Mutating a nanobody against a HicA family toxin

The target is a type II toxin-antitoxin system HicA family toxin from Neptunevirus.

Target sequence: MSRSTRPLKMKEAMQLILQNGASVTPGGKHLKVTHPLHERVFTLPRGGSNKRPTLSPGMSSELVKYLRQCKELAAV

Starting nanobody, numbered sequentially rather than by an antibody scheme: QLQLVESGGGLVQAGGSLRLSCTASGSTVGMGWFRQGPGKEREFVAVINTKRGDTSYVDSVKGRFTISRDNAKNTLYLQMNSLKSEDTAVYYCAAKLRPNTNDWYWGKGTRVTVSS

Backbone model:
């Protein structure tokens, strides 16, 4: 029923965010993911230049769901 | 109920600029521009969150088009620079009254023709 998402590297997550019309801005201890039509602000852990975090499977799945909602909200 | 009145369309040479305006008669949670080219389906161009001010654009207009809003006048703008013939379309102002819905309210559209 539900589709499992393999853990995303931060670089892959950033690409998906941009591909789905969303934006990332720094927000202190975390990164904020927003889309103009989505009520919710989605948060990601903040990575450093020498860090390459892999998002947990759960966070990866939730990000994909959030981005799918963004794409659907912008649809005609 | 909600009324959206667009203006600013016209004929412009490739490489030129044009600014579209849209006045809304009531409160919105998001506003945007869509366009429909000859023989094509209506497509997303740009959208702005009314409260937060964050924006999103279709890739083909990034860097050339800027969406903005004047909250005092309840007016939405689309600044279109470096226009190309493929930008020729009827441009529609659109708005959502409630979050997390696919229901768009539409203006009647304003025609933009880009000549080479």
């Amino acid at each position: 029923m539900s589709r499992s998402t393999r853990p995303l590297k931060m670089k892959e997550a950033m690409q998906l965010i941009l591909q789905n019309g969303a934006s990332v801005t720094p927000g202190g201890k975390h990164l904020k993911v927003t889309h103009p039509l989505h009520e919710r602000v989605f948060t990601l852990p903040r990575g450093g230049s020498n860090k390459r975090p892999t998002l947990s499977p759960g966070m990866s799945s939730e990000l994909v769901k959030y981005l799918r909602q963004c794409k659907e909200l912008a649809a005609v | 109920q909600l009324q959206l009145v667009e203006s600013g369309g016209g004929l412009v040479q490739a490489g030129g600029s044009l600014r579209l305006s849209c006045t809304a008669s009531g409160s919105t949670v998001g506003m945007g521009w869509f366009r429909q080219g000859p023989g094509k389906e209506r497509e997303f161009v740009a959208v702005i969150n009314t409260k937060r001010g964050d924006t999103s654009y279709v890739d083909s207009v990034k860097g050339r088009f800027t969406i903005s809003r004047d909250n005092a006048k309840n007016t939405l703008y689309l600044q279109m620079n470096s226009l190309k013939s493929e930008d020729t379309a009827v441009y529609y102002c659109a708005a959502k009254l409630r979050p997390n819905t696919n229901d768009w309210y539409w203006g009647k559209g304003t025609r933009v023709t880009v000549s080479s």

All structures and binding outcomes described here are computed predictions, not measurements.

The first trial, W104M, replaces the nanobody's Trp104, which rests against target Leu37 and hydrogen bonds to the backbone of Ala75. For W104M, predicted binding is lower, so the starting design remains the parent sequence, the best so far and the basis of the next trial. The variant cannot be placed reliably on the target. Methionine lacks tryptophan's broad ring and its hydrogen bond donor, and either loss could matter.

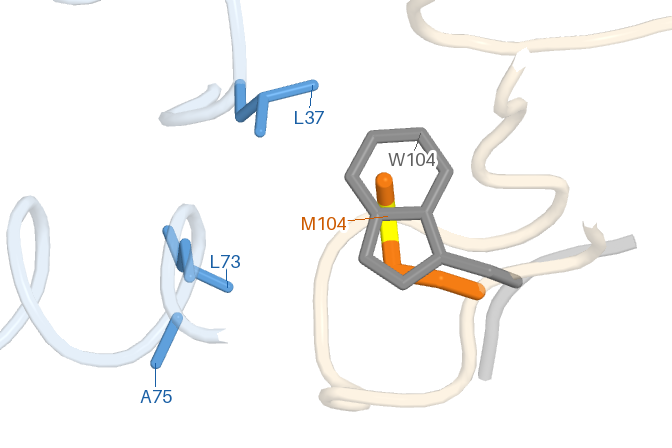
W104M near target Leu37, Leu73 and Ala75, with the old side chain gray, the new one orange and target residues blue. Here and below, any dashes link polar atoms that lie close in one sampled model; the text goes by what most predictions agree on, which may be fewer bonds.

Trial 2 combines S56Y and N102R. Ser56 hydrogen bonds to the backbone of target Gly21 and lies against Gly21 and Pro36, while Asn102 only grazes target Glu72 and Leu73. Introduce the pair, and the result is a decline in predicted binding. No dependable complex emerges, and this trial cannot separate the two effects.

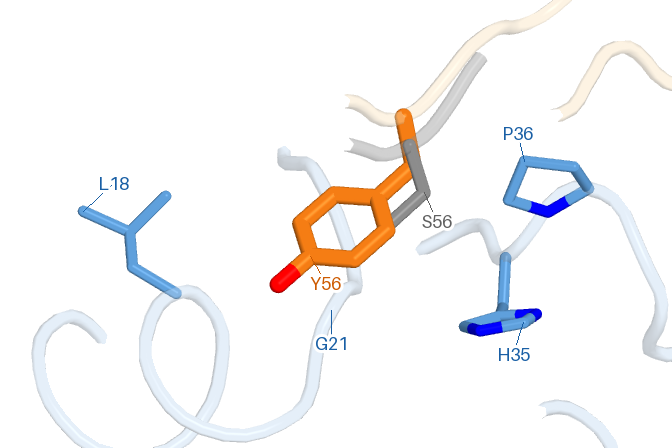
S56Y beside target Leu18, Gly21, His35 and Pro36.

Trial 3 makes V47R and N49Y. Val47 sits against target Pro36 and Leu37, and Asn49 touches that proline and hydrogen bonds to its backbone. What these mutations do is reduce predicted binding. The new contacts are uncertain, but two much larger side chains may crowd this target loop.

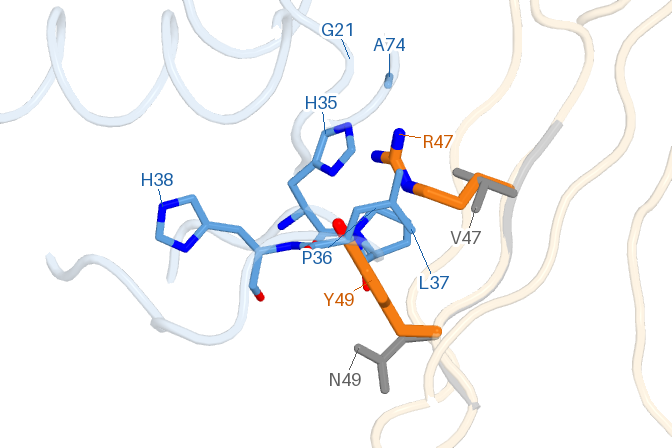
V47R and N49Y laid onto the parent pose, near target Pro36, Leu37 and their neighbors.

In trial 4, R52E replaces an arginine that hydrogen bonds to the target backbone at His35, His38 and Glu39. Relative to the parent sequence, its predicted effect is to reduce binding. The model finds no trustworthy arrangement, plausibly because glutamate cannot donate hydrogen bonds to backbone carbonyls as arginine can.

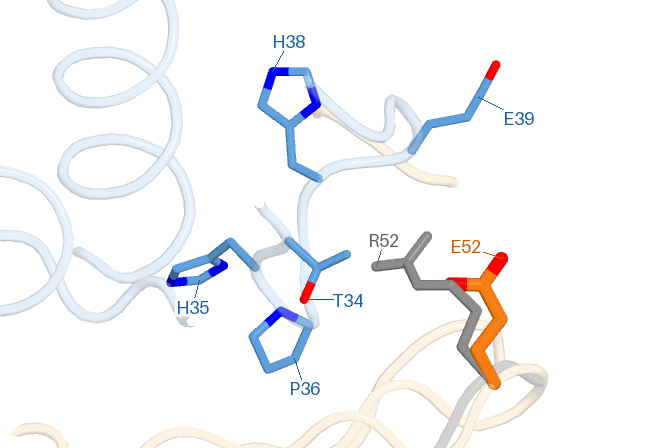
R52E laid onto the parent pose, near target His35, His38 and Glu39.

Trial 5 alters Val47, which contacts target Pro36 and Leu37, and Ile48, which just brushes Pro36. Consider V47I with I48F, which together worsen predicted binding and leave the docking unresolved. Both mutations keep hydrophobic character but add bulk, which suggests a problem of fit at the interface or within the nanobody.

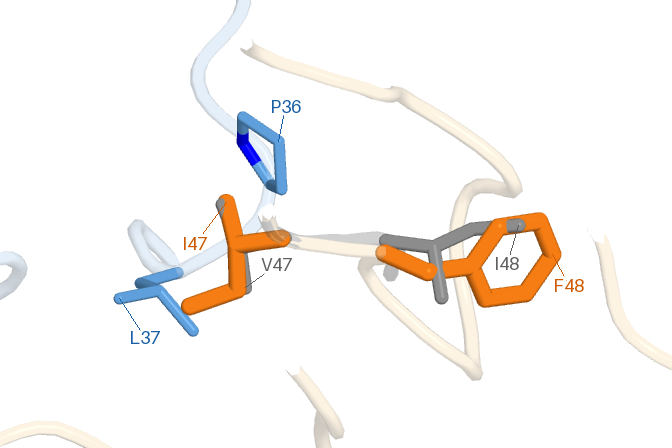
V47I and I48F laid onto the parent pose, beside target Pro36 and Leu37.

Trial 6 pairs I48V, at the fringe of target Pro36, with W104D, which removes the tryptophan touching target Leu37 and Ala75. In this variant, the modelled interaction is weakened, and no reliable binding geometry remains. A charged aspartate is probably a poor partner for leucine, although I48V may contribute.

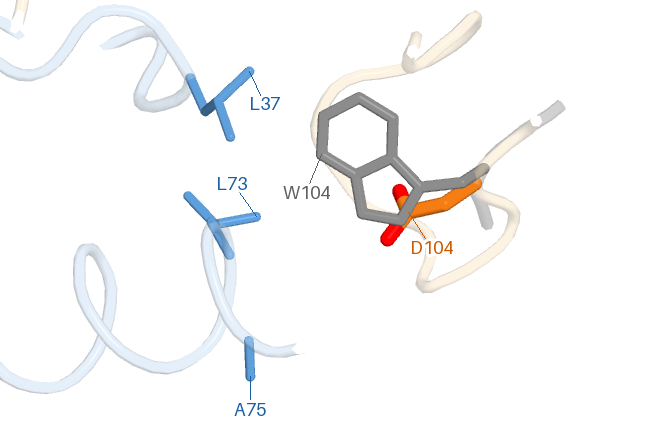
W104D near target Leu37, Leu73 and Ala75.

Trial 7 makes D54Y and N102Y. Asp54 hydrogen bonds to target Thr34 and leans on Pro36, whereas Asn102 scarcely reaches target Glu72 and Leu73. For this pair, predicted binding is lower. The tyrosines' contacts cannot be assigned. Losing the short polar side chain at 54 is one possible cause.

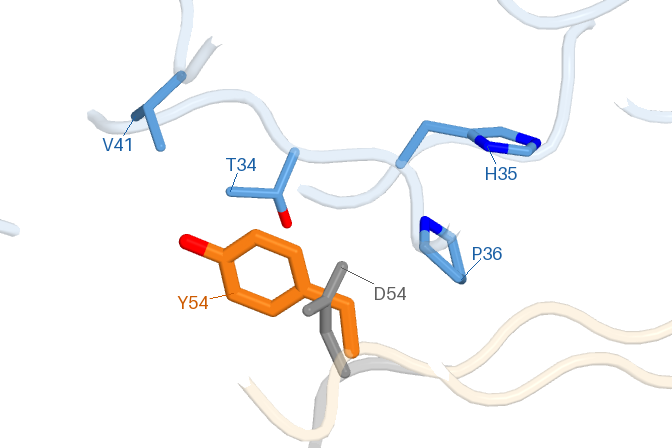
D54Y laid onto the parent pose, near target Thr34, His35, Pro36 and Val41.

Trial 8, D54S with S56T, changes the residues that hydrogen bond to target Thr34 and Gly21, respectively. Introduce both, and predicted binding declines, with no well-defined complex. Each new side chain can still form hydrogen bonds, so reach and shape may matter as well as polarity.

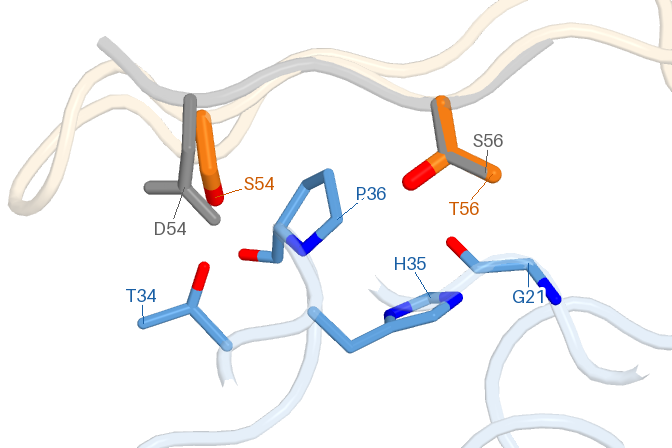
D54S and S56T laid onto the parent pose, near target Gly21, Thr34, His35 and Pro36.

Trial 9 tests N102R alone, where asparagine lightly touches the target's helical residues Glu72 and Leu73. What it does is reduce predicted binding. The variant's placement is uncertain, and such faint original contacts do not explain the loss. The result does show that the decline in trial 2 need not come from S56Y.

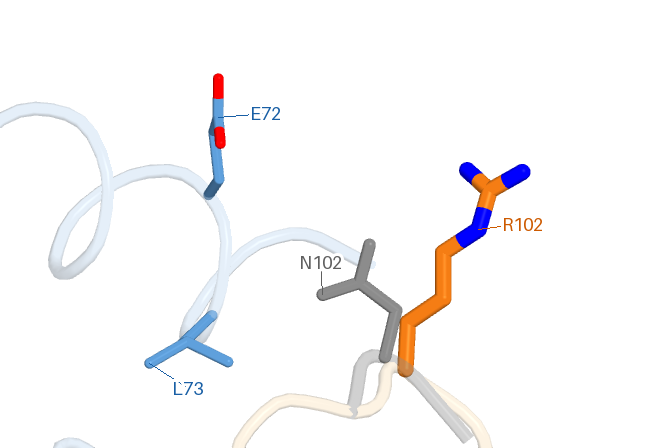
N102R laid onto the parent pose, beside target Glu72 and Leu73.

Trial 10 combines G30Y and D54V. Gly30 makes marginal contact with target Leu37, and Asp54 engages target Thr34 and Pro36. The computed effect, relative to the parent sequence, is reduced binding, without a credible docked structure. Valine's side chain cannot hydrogen bond, and tyrosine may not fit where glycine does, so either could be responsible.

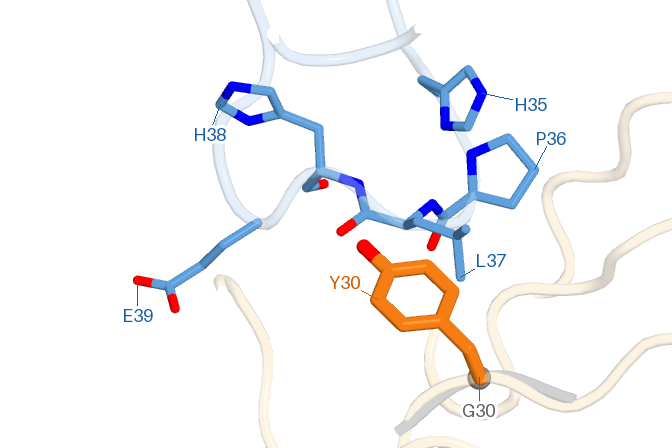
G30Y laid onto the parent pose, beside the target loop from His35 to Glu39.

Trial 11 concerns Lys96, which lies against target Leu37 and hydrogen bonds to the backbone of Leu73. Consider K96V, which greatly improves predicted binding and enters the parent sequence. Val96 itself hardly touches Leu37, and the new contacts appear elsewhere. Nanobody Phe44 meets target Ala74, while nanobody Asn100 forms a backbone-to-backbone hydrogen bond with target Leu37 and also bonds to the backbone of Glu39. A likely reading is that removing a long, charged side chain from beside the target's leucines lets the surrounding surfaces fit together better, outweighing the lost hydrogen bond.

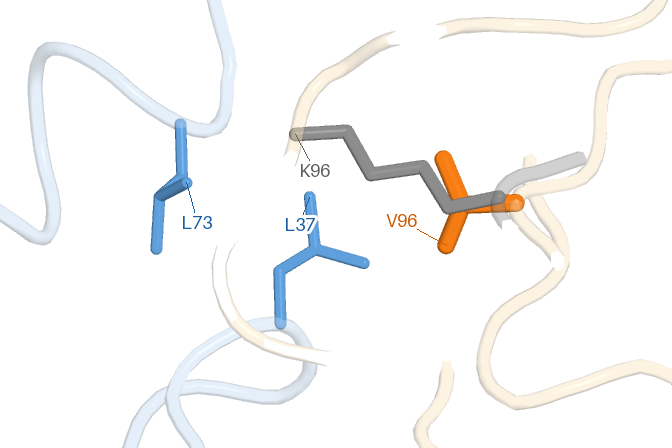
K96V near target Leu37 and Leu73.

Trial 12 adds P99Y and N102R. Pro99 touches target Glu39, and Asn102 now contacts target Leu73 and hydrogen bonds to the backbone of Glu72. Introduce the two, and the result is an improvement in predicted binding, so both are carried forward. Tyr99 lies against target His38 as well as Glu39, while Arg102 keeps the Leu73 contact but loses the hydrogen bond. The ring's wider coverage may help, but neither mutation is isolated here. Although N102R is unfavorable alone in the starting design, it belongs to a favorable pair in this setting.

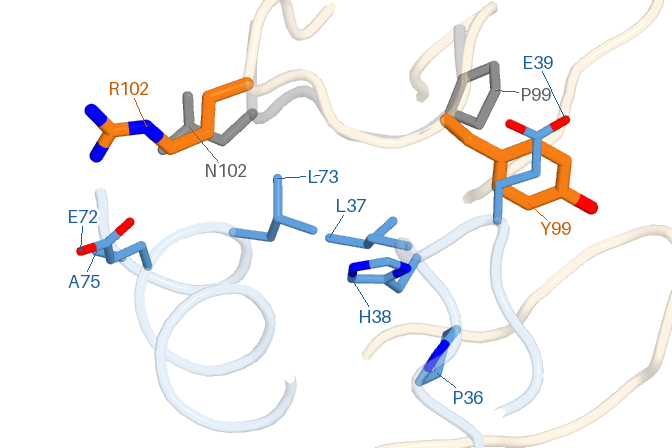
P99Y and N102R with target residues including His38, Glu39, Glu72 and Leu73.

Trial 13 makes D54Y and R102F, replacing the aspartate that engages target Thr34 and Pro36 and the arginine resting on target Leu73. In this variant, the predicted interaction is greatly weakened, and the complex is no longer well defined. As in trial 7, a ring at 54 may disrupt a close polar contact, but both trials also change position 102.

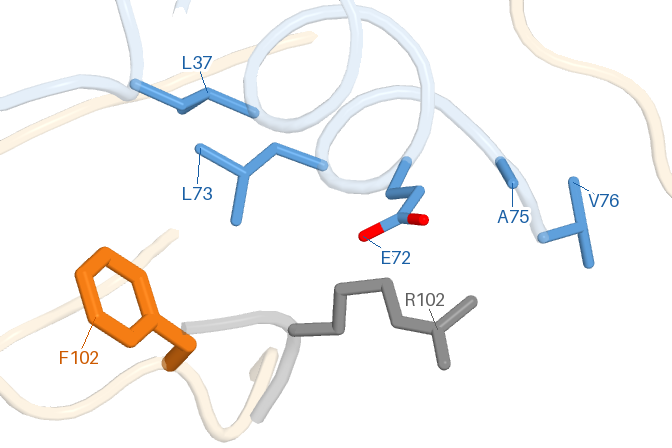
R102F laid onto the parent pose, near target Glu72, Leu73 and Val76.

Trial 14 tests S56Y alone, at the serine that hydrogen bonds to the backbone of target Gly21 and touches Pro36. For S56Y, predicted binding is about steady, and the parent sequence keeps serine. Tyr56 rests on Gly21 and Pro36 without the hydrogen bond. Nanobody Phe44, Arg52 and Asp54 also lose their packing against target Ala74, Thr34 and Pro36, respectively. The ring's own contact may roughly offset these losses.

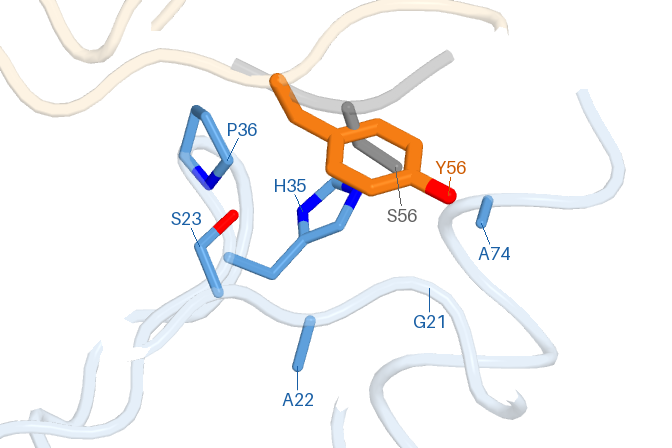
S56Y near target Gly21, Ser23, His35 and Pro36.

Trial 15, V29Y, changes a valine that only skims target Pro36. What it does is reduce predicted binding. Tyr29 makes similarly little contact, and nanobody Phe44 parts from target Ala74. That same loss is tolerated in trial 14, so the contacts offer no clear explanation.

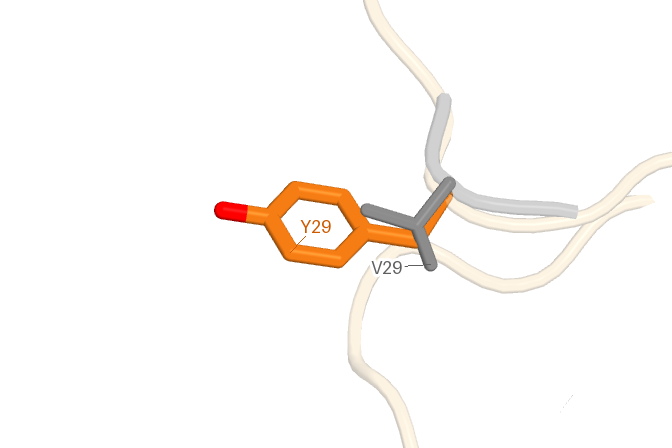
V29Y, with no target residue close enough to be drawn.

In trial 16, Y99H replaces the tyrosine lying against target His38 and Glu39. Relative to the parent sequence, its predicted effect is to reduce binding. His99 retains only the Glu39 contact. Nanobody Arg102 gains a hydrogen bond to the backbone of target Glu72, while the packing of Phe44 on target Ala74 and of Arg52 on target Thr34 disappears. This single mutation supports a role for Tyr99, probably because its larger ring reaches His38.

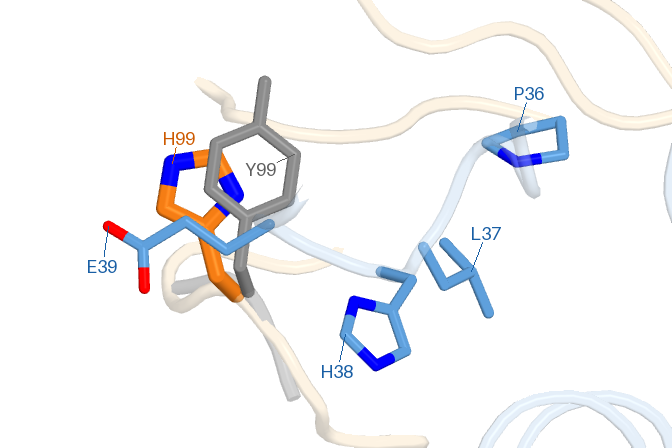
Y99H beside target Pro36, Leu37, His38 and Glu39.

Trial 17 changes Asp54, which engages target Thr34 and Pro36, and Tyr99, which covers target His38 and Glu39. Consider D54N with Y99P, which together worsen predicted binding. Asn54 keeps only the Pro36 contact, and Pro99 only Glu39. Nanobody Arg42 now touches target Val76 and Asn100 engages target Glu39 further, while Arg52 leaves Thr34. The gains apparently fail to offset the losses at Thr34 and His38, though each mutation's share is unknown.

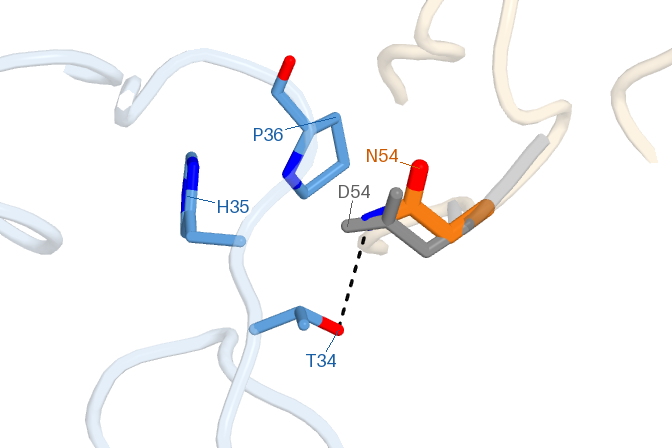
D54N beside target Thr34, His35 and Pro36.

Trial 18 pairs G30A with R52K. Gly30 grazes target Leu37, while Arg52 touches target Thr34 and hydrogen bonds to the backbone of His35 and His38. In this variant, the predicted interaction is strengthened, and both mutations join the parent sequence. Lys52 gives up Thr34 but preserves the backbone bonds, and Ala30 only brushes target Pro36 and Leu37. Elsewhere, Asp54 gains a hydrogen bond to the backbone of target His35, Ser56 settles against target Gly21, and Arg42 meets target Val76. Unlike glutamate, lysine remains a donor, which probably explains why it suits position 52. The improvement itself could come from either mutation.

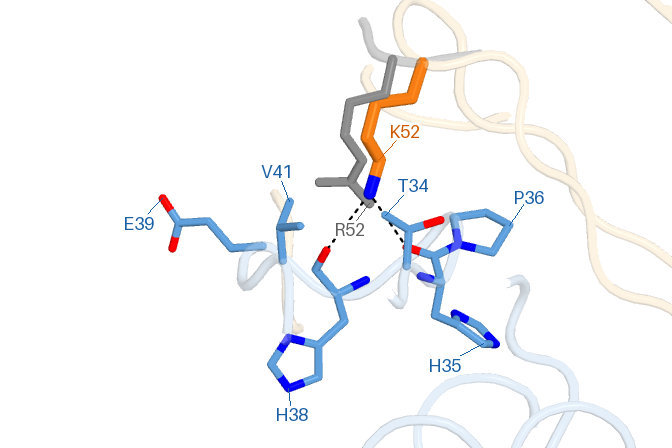
R52K near target Thr34, His35, His38 and Glu39.

Trial 19 combines S56Y and Y99P. Ser56 hydrogen bonds to the backbone of target Gly21 and also touches His35 and Pro36, while Tyr99 now spans target Leu37, His38 and Glu39. For this pair, predicted binding is far lower, and the nanobody has no reliable placement. Losing Tyr99 is a plausible cause, given trials 16 and 17, but the tolerance of S56Y in trial 14 may not extend to this parent sequence.

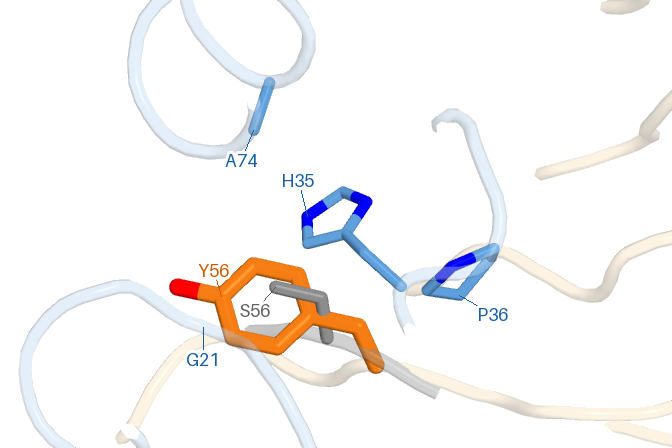
S56Y near target Gly21, His35, Pro36 and Ala74.

The best design overall is that of trial 18, which carries G30A, R52K, K96V, P99Y and N102R and is predicted to bind far better than the starting nanobody.

Final sequence: QLQLVESGGGLVQAGGSLRLSCTASGSTVAMGWFRQGPGKEREFVAVINTKKGDTSYVDSVKGRFTISRDNAKNTLYLQMNSLKSEDTAVYYCAAVLRYNTRDWYWGKGTRVTVSS

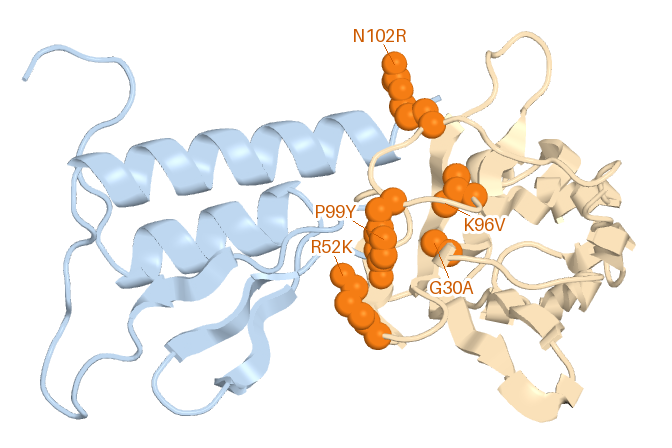
The final complex, with the target pale blue, the nanobody pale orange and the side chains that differ from the start as orange spheres.

The predictions favor a binder that closely fits the target stretch from Thr34 to Glu39. Hydrophobic and aromatic side chains cover it: nanobody Val47 on target Pro36 and Leu37, Trp104 on Leu37, and Tyr99 across Leu37 to Glu39. Nanobody Asn49, Asp54, Asn100 and a positively charged donor at 52 hydrogen bond to its backbone, and Asp54 also bonds to Thr34. Around this center, nanobody Ser56 and Lys62 bond to the target backbone at Gly21 and Leu18, while nanobody Phe34, Arg42, Phe44 and Arg102 meet the target's C-terminal end.

The clearest predicted preference is for a compact, nonpolar valine over lysine at 96, even though it makes little direct contact. The predictions disfavor glutamate at 52, methionine at 104, histidine at 99 and tyrosine at 29. They also argue against adding bulk at 47 to 49 or replacing Asp54, although that evidence comes only from paired mutations. Results at 56 and 102 vary with the accompanying residues, so choices there are best judged in the sequence that will carry them.